User: The target is a RecA/RadA family phage recombinase from Eubacteriales: MATYLGTTINESPTINLEAGEDIQEAQGKAVIISGGLAITATAGANAIGIIPLSEDEEIKKGSDVTVQVKDIGAWVAGAKIVIGDELTSDADGFAVKAAAGNFITAVALTAAAEAGTIIRVQLIKAGYKA

The starting nanobody is: EVQLLESGGGEVQPGGSLRLSCAASGFTFSSHVMSWYRQAPGKQREWVSTIDTGGFTYYAESVKGRFTISRDNAKNTLYLQMSSLRAEDTAVYYCATGEQGKPPFYKRYVKYWGQGTLVTVKP

In silico complex, binder last:
């Protein structure tokens, strides 16, 4: 069966980066690139993408980290999220509604009533929120 | 008092199937993200699968395509349907949840564990 785009179904694109620190609770956490290396995203940061939930919980400094950079991903919520919210990272790399001056990493496709909910998101590169 | 009581474990041949159940009480089941973990002999307890309050499911790479997590909020019961079982799936399987605000697929954030149910896949 051929895909409607004239090729096979696009896999969710990932890249491999070297971890610049030990990353704890890595599944569903946003990362940034710092000095060419992947580290946990900080609050409001311009995250490159999200570590897939299928990855290891701990990623050692210097080892490969898989990062999903495009399409629909799974991100751990850091707070209540409403469908359609523009999202950024909190201080632990979890999704929160972006405030003015934050970089927008994704738009929420599902809601979270509370922190800890895994939400589905459309990853985007929208720049910062005005 | 929070209680998580697993059942459904047993012996099975390679390629076989089992369905695990976890009866939950003492908290509002429908508002909690639920996970299954497992612990093979001599190994650390590892995450297997999570189902969130919206019904979305997530799986460790080692079980994708073979295991299905589900929940029945009316019965306060979490399930794990296991198929295509392999010797490597032999473990004690645990039902797990954390408090709100902490993801239970992170081991240190699990606040409540069940007693476990043993699954043995014969070599």
């Amino acid at each position: 069966m051929a895909t409607y785009l004239g090729t096979t179904i696009n896999e969710s694109p990932t890249i491999n980066l070297e971890a610049g620190e030990d990353i704890q609770e890595a599944q569903g956490k946003a990362v940034i690139i710092s000095g060419g290396l992947a580290i946990t995203a900080t609050a409001g940061a311009n995250a490159i993408g999200i570590i897939p939930l299928s990855e290891d919980e701990e990623i050692k400094k210097g080892s490969d980290v898989t990062v999903q950079v495009k399409d629909i991903g799974a991100w751990v919520a850091g707070a209540k999220i409403v469908i359609g919210d523009e999202l950024t990272s909190d201080a632990d790399g979890f999704a929160v509604k972006a405030a003015a001056g934050n970089f927008i990493t994704a738009v929420a496709l599902t809601a979270a009533a509370e922190a800890g909910t895994i939400i589905r998101v459309q990853l985007i590169k929208a720049g910062y929120k005005a | 008092e929070v209680q998580l009581l697993e059942s459904g474990g047993g012996e099975v041949q390679p390629g076989g199937s089992l369905r695990l159940s976890c009866a939950a009480s003492g908290f509002t089941f429908s508002s909690h993200v639920m996970s299954w973990y497992r612990q093979a002999p001599g190994k650390q307890r590892e995450w297997v699968s999570t189902i969130d309050t919206g019904g979305f499911t997530y799986y460790a790479e080692s079980v994708k395509g073979r295991f299905t997590i589900s929940r029945d909020n009316a019965k306060n019961t979490l399930y794990l349907q296991m198929s295509s079982l392999r010797a490597e799936d032999t473990a004690v399987y645990y039902c797990a949840t954390g408090e709100q605000g902490k993801p239970p697929f992170y081991k240190r954030y699990v606040k409540y564990w069940g007693q476990g149910t043993l699954v043995t896949v014969k070599p």

Where do they meet?

Expert: All structures and binding effects here are computed predictions, not experimental measurements. Numbering is sequential along each chain, with no antibody scheme.

The site combines the target's hydrophobic L53, V76, F94 and I118 with polar loops bearing E25, Q27, S54 and E57. The binder approaches with W47 and E61 from its framework, F56 and Y58 from CDR2, and P103, F105, Y106, K107 and R108 from CDR3. Each mutant is built on and compared with the template, the best design so far.

User: Rate Y to D at position 58 as positive, negative or null for affinity.

Expert: Strongly negative, most likely. The binder's Y58 rests against target L53 and I118, whereas the mutant cannot be placed reliably. A short, charged side chain probably makes a poor cover for that hydrophobic patch. The template stays.

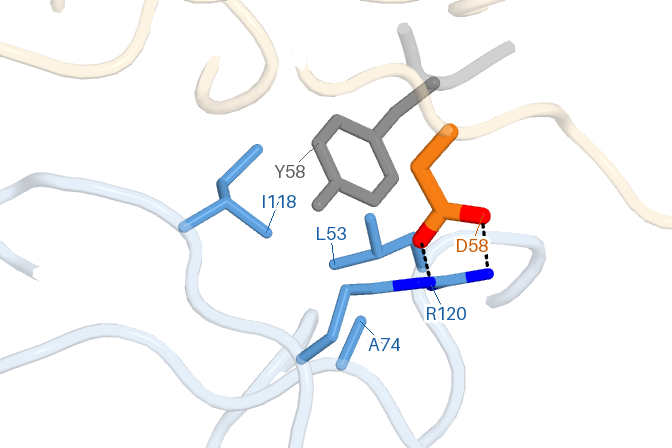
Y to D at position 58, with the old side chain gray, the new one orange, and target L53, A74, I118 and R120 blue. Here and below, any dashes link polar atoms that lie close in one sampled model; a bond that most other predictions lack is treated as absent in the text.

User: Is G to Q at position 101 going to bind worse?

Expert: No, it is predicted to bind better, and it becomes the template. In CDR3, G101 only grazes target G116. Glutamine reaches target E114 and lies against it, which may explain the gain.

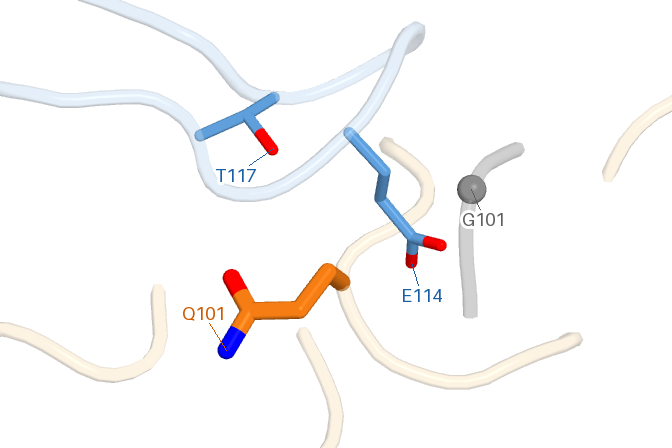
G to Q at position 101 near target E114 and T117, with the earlier binder overlaid on the mutant's pose.

User: What's the verdict on K to G at position 107?

Expert: Unfavorable: weaker predicted binding, so K107 stays. The backbone hydrogen bond to target E57 survives, but binder E61 now sits near the like-charged target E55. That repulsion, or a floppier CDR3, could be responsible.

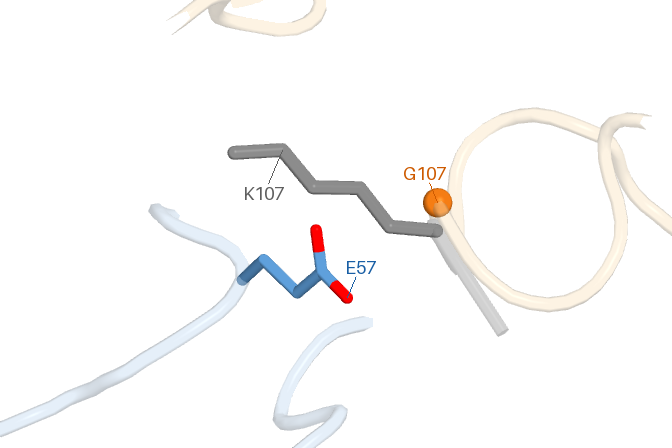
K to G at position 107, beside target E57.

User: Choose a label for Y to W at position 106: beneficial, detrimental or neutral.

Expert: Highly detrimental, by prediction. The binder's Y106 hydrogen-bonds to the backbone of target E25 and Q27 and nestles against those residues, V76 and F94. With tryptophan, no dependable arrangement emerges. The larger ring lacks the hydroxyl and presumably cannot reproduce that fit, so tyrosine remains.

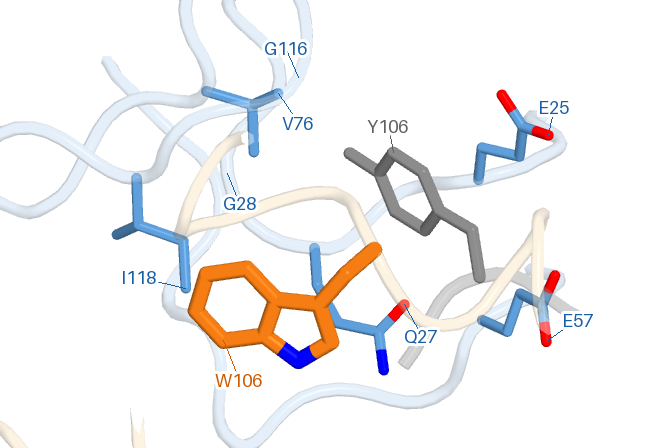
Y to W at position 106, overlaid on the template's pose with target E25, Q27, G28, E57, V76, G116 and I118.

User: True or false: F to E at position 105 plus Y to H at position 106 would outperform the template.

Expert: False, it is expected to underperform badly, and neither substitution is kept. The binder's F105 touches target Q27, L53, V76 and I118, next to the Y106 site, while the mutant's placement is uncertain. Burying a charge and losing the tyrosine's hydrogen bonds could both hurt, but their shares cannot be separated.

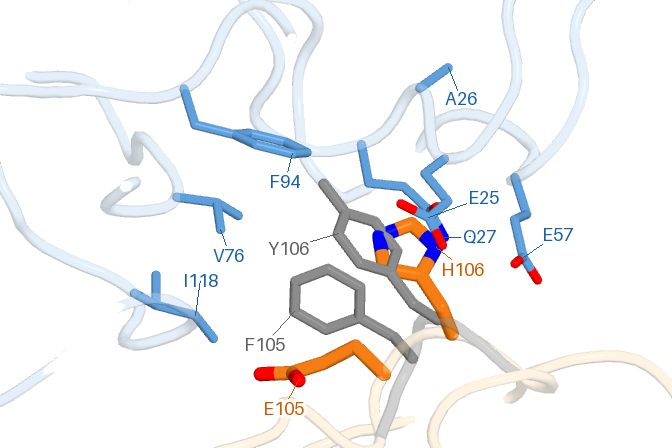
F to E at position 105 and Y to H at position 106, overlaid on the template's pose with target E25, A26, Q27, E57, V76, F94 and I118.

User: Can I order P to A at position 103 with F to I at position 105 without worrying about losing binding?

Expert: Yes, predicted binding improves greatly, and this becomes the template. P103 leans on target G116 and I118; alanine keeps the I118 contact and forms a backbone-to-backbone hydrogen bond with G116, plausibly because it has the amide hydrogen that proline lacks. I105 retains only I118 among the phenylalanine's target partners.

Elsewhere, binder K107 gains a salt bridge to target E57, and binder Y109 meets target G116. The loop seems to seat better, though neither substitution can take the credit alone.

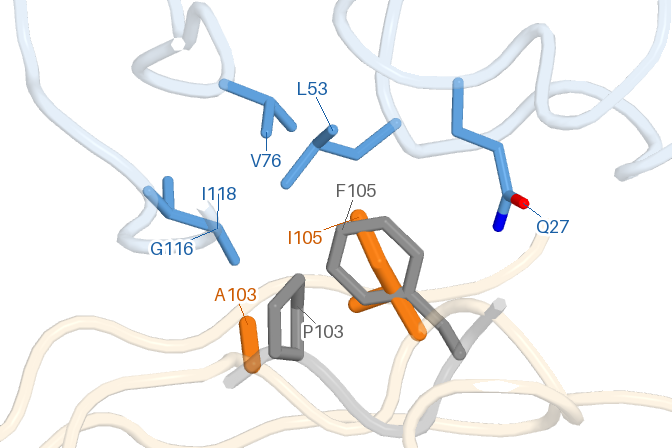
P to A at position 103 and F to I at position 105, with target Q27, L53, V76, G116 and I118.

User: How does I to N at position 105 rate for affinity?

Expert: Very negative, most likely. Asparagine trades the hydrophobic contact with target I118 for a hydrogen bond to target Q27. Binder Q101 also leaves target E114, and target E57 loses its Y106 contact and K107 salt bridge. A nonpolar side chain here appears to steady the whole loop, and I105 stays.

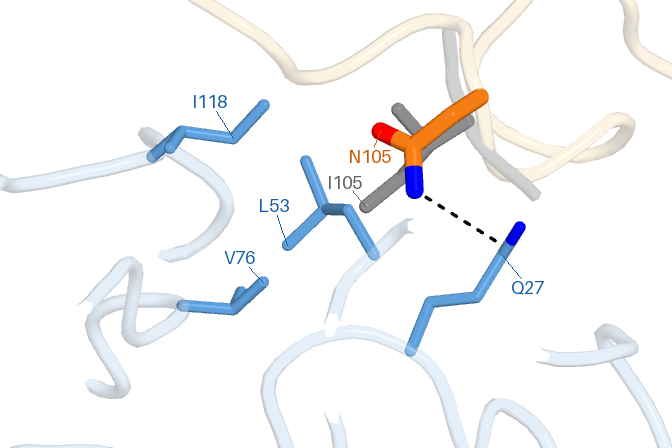
I to N at position 105, with target Q27, L53, V76 and I118.

User: Will T to H at position 57 with R to N at position 108 bind worse?

Expert: Yes, far worse in the predictions, so the template holds. Binder T57 has no consistent target contact, but R108 forms a salt bridge with target E25. The mutant finds no convincing position. Losing that charge pair is a plausible cause, although the histidine may contribute.

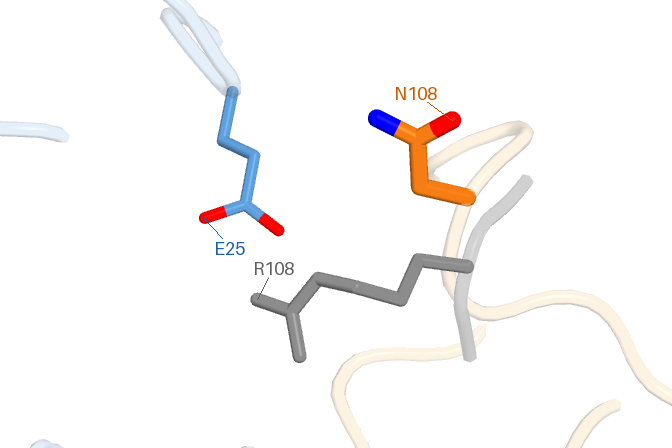
R to N at position 108, beside target E25.

User: What's the verdict on T to S at position 57 alone?

Expert: Indifferent: no real change in computed binding. Neither side chain steadily engages the target from this CDR2 position, so the threonine's methyl group seems to matter little. The template keeps T57.

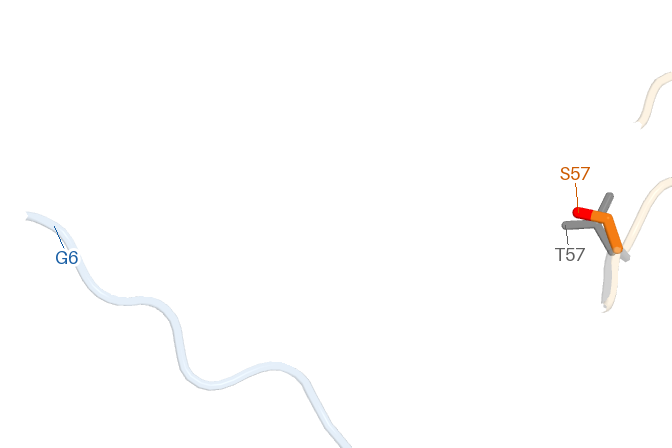
T to S at position 57, with target G6.

User: Which label fits Y to E at position 58 with K to F at position 102?

Expert: Severely detrimental, as modelled, and neither is carried forward. In the template, Y58 covers target L53 and I118, and K102 in CDR3 hydrogen-bonds to the backbone of target A115. The mutant has no trustworthy placement. This echoes the aspartate at position 58, but the phenylalanine could also be at fault.

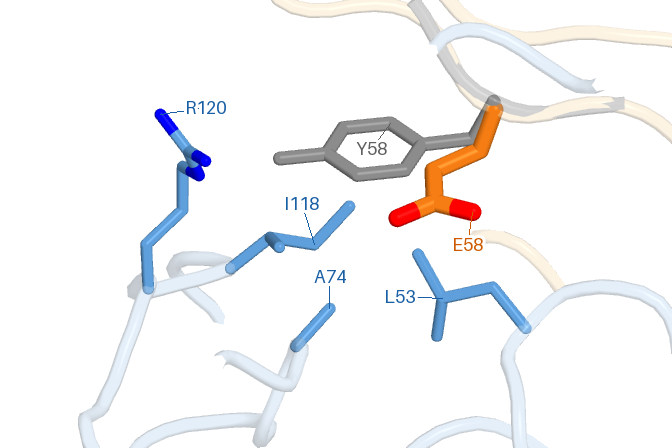
Y to E at position 58, overlaid on the template's pose with target L53, A74, I118 and R120.

User: True or false: Y to W at position 58 would outperform the template.

Expert: True, it is predicted to bind better and becomes the template. Tryptophan keeps target L53 and I118 and extends to A74. Its broader ring probably covers the hydrophobic patch more fully, and the gain comes even though binder Q101 loses its packing against target E114.

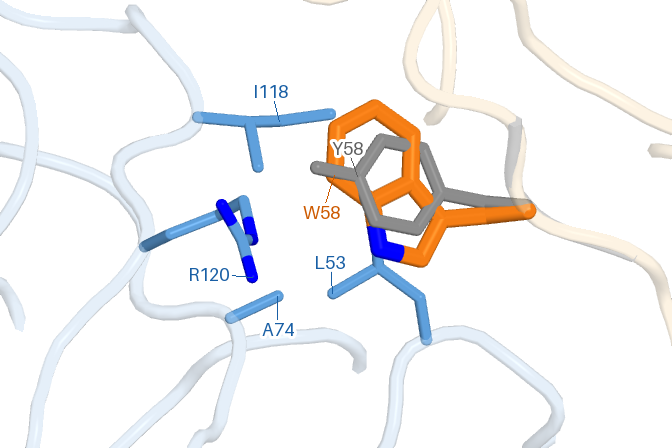
Y to W at position 58, with target L53, A74, I118 and R120.

User: Can I order Y to L at position 59 with R to L at position 108 and keep binding?

Expert: No, binding is expected to drop sharply, so the template stands. Y59 in CDR2 merely brushes target S54, while R108 pairs with target E25. How the mutant would sit is unresolved. Leucine cannot make that salt bridge, but Y59 might also support CDR2's shape, so the cause is not isolated.

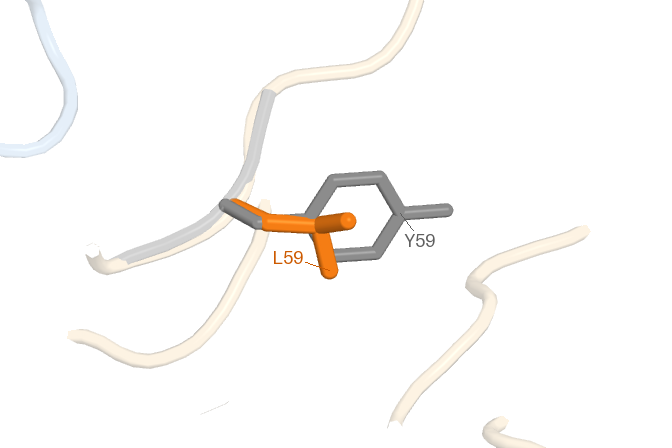
Y to L at position 59, overlaid on the template's pose, with no target residue near enough to draw.

User: Rate K to R at position 107.

Expert: Null for predicted affinity. Arginine preserves the backbone hydrogen bond and salt bridge to target E57 and adds a bridge to target E58. The extra pairing brings no evident benefit, perhaps because water competes for these charges. K107 stays.

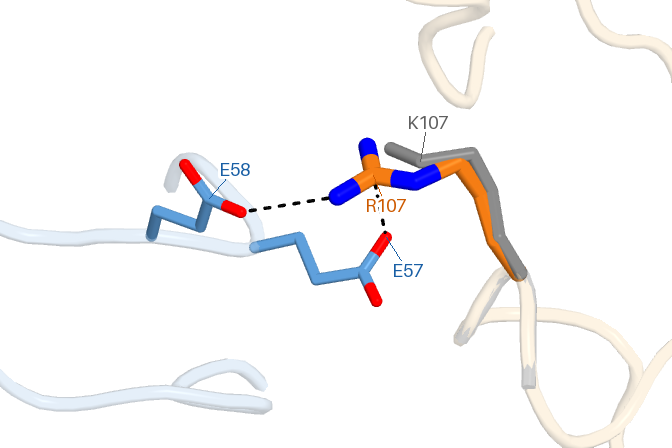
K to R at position 107, with target E57 and E58.

User: Does Y to E at position 59 with K to S at position 102 bind worse?

Expert: Yes, much worse as computed, and both are dropped. E59 skims target S54 just as tyrosine does. S102 gives up the lysine's bond to the target A115 backbone, instead touching and hydrogen-bonding to target E114. Hydrogen bonds from binder E61 to target S54 and from the binder K107 backbone to target E57 also vanish, suggesting a wider shift that either substitution could cause.

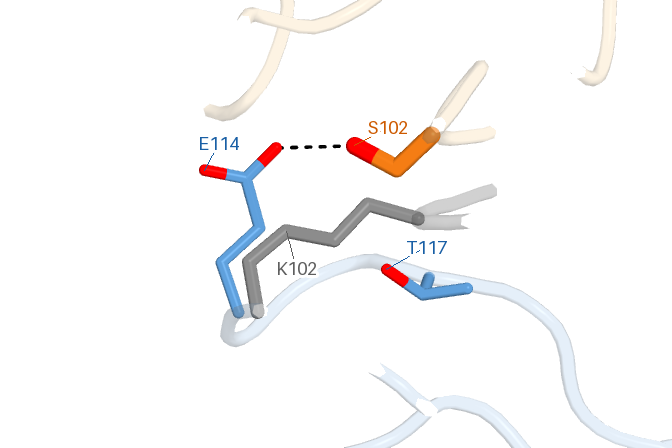
K to S at position 102 near target E114 and T117, with the earlier binder overlaid on the mutant's pose.

User: And the verdict on Y to D at position 106?

Expert: Unfavorable: far weaker predicted binding, so Y106 remains. The tyrosine bonds to the backbone of target E25 and Q27 and also lies against target E57, V76 and F94. Aspartate yields no credible complex. It is probably too short for this site, and its charge would face the acidic E25 and E57.

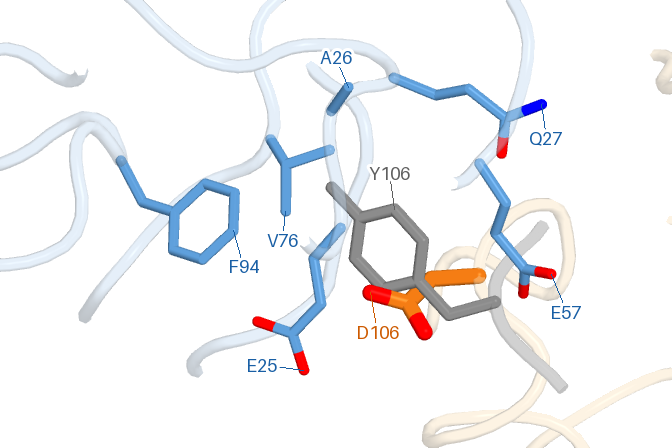
Y to D at position 106, with target E25, A26, Q27, E57, V76 and F94.

User: Beneficial, detrimental or neutral: W to M at position 58 with Q to H at position 101?

Expert: Strongly detrimental in the predictions, leaving the template unchanged. Binder W58 spans target L53, A74 and I118, whereas Q101 now only skirts target E114, G116 and T117. The mutant cannot be positioned with confidence. Losing the broad ring seems the likelier cause, though the histidine cannot be excluded.

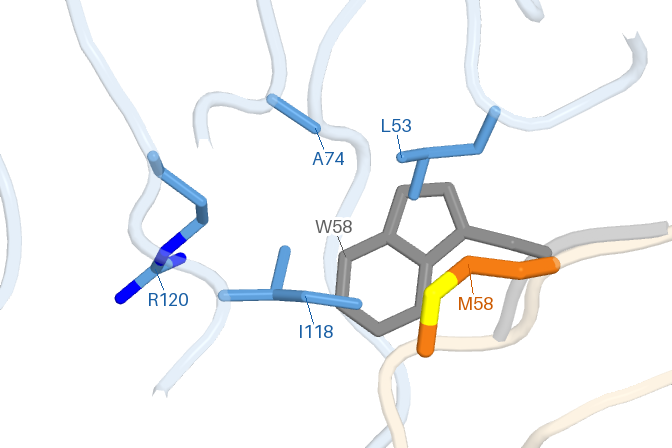
W to M at position 58, with target L53, A74, I118 and R120.

User: True or false: A to M at position 103 would outperform the template.

Expert: False, it is expected to fall far short, and A103 stays. Methionine keeps the backbone bond to target G116 and the I118 contact, and adds target T117. Binder Q101 and R108 also gain packing with target E114 and E25, respectively. However, binder W58 loses target A74, and binder E61 loses its hydrogen bond to target S54. The added bulk may tilt the binder away from those contacts.

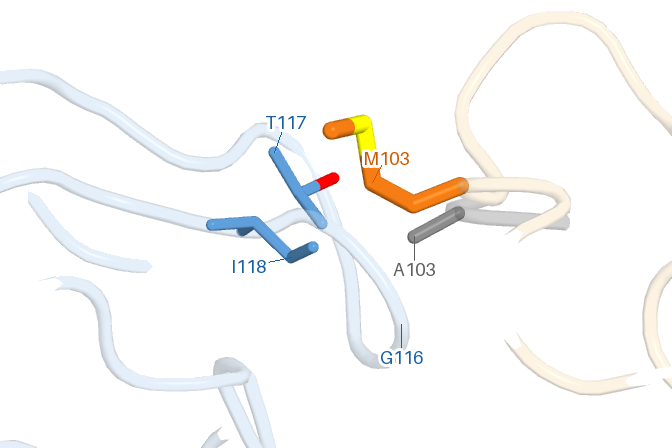
A to M at position 103, with target G116, T117 and I118.

User: Which design ranks best overall?

Expert: The template carrying Y to W at position 58, G to Q at position 101, P to A at position 103 and F to I at position 105: EVQLLESGGGEVQPGGSLRLSCAASGFTFSSHVMSWYRQAPGKQREWVSTIDTGGFTWYAESVKGRFTISRDNAKNTLYLQMSSLRAEDTAVYYCATGEQQKAPIYKRYVKYWGQGTLVTVKP

It is predicted to bind far better than the start, with a confidently modelled interface.

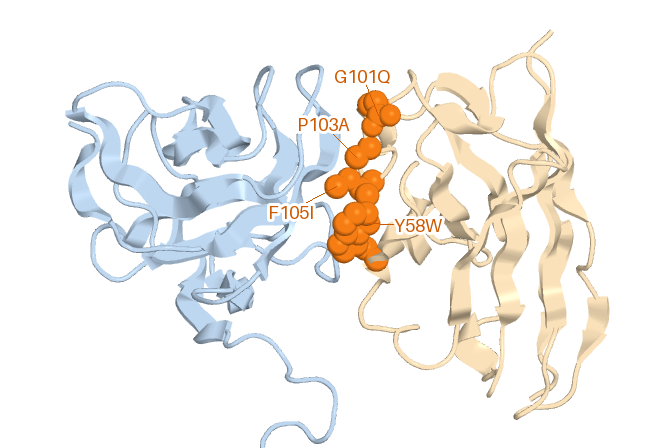
The whole final complex, with the target pale blue, the binder pale orange and side chains that differ from the start as orange spheres.

User: What does this target want from a binder?

Expert: The predictions favor hydrophobic cover over target L53, A74 and I118: a broad aromatic at binder position 58, with tryptophan ahead of tyrosine, and a nonpolar residue at 105. Isoleucine there works well together with a small alanine at 103, whose backbone bonds to target G116. Position 106 favors tyrosine, which combines ring packing with hydrogen bonds to the target backbone.

Near target E57, lysine or arginine serves at binder position 107. Keeping binder R108 opposite target E25 and binder K102 beside target A115 looks prudent, although that evidence comes only from double mutants.

The predictions disfavor acids at 58, asparagine at 105, tryptophan or aspartate at 106, glycine at 107 and a long side chain such as methionine at 103. They do not reliably reward an extra contact, especially when others across the interface give way.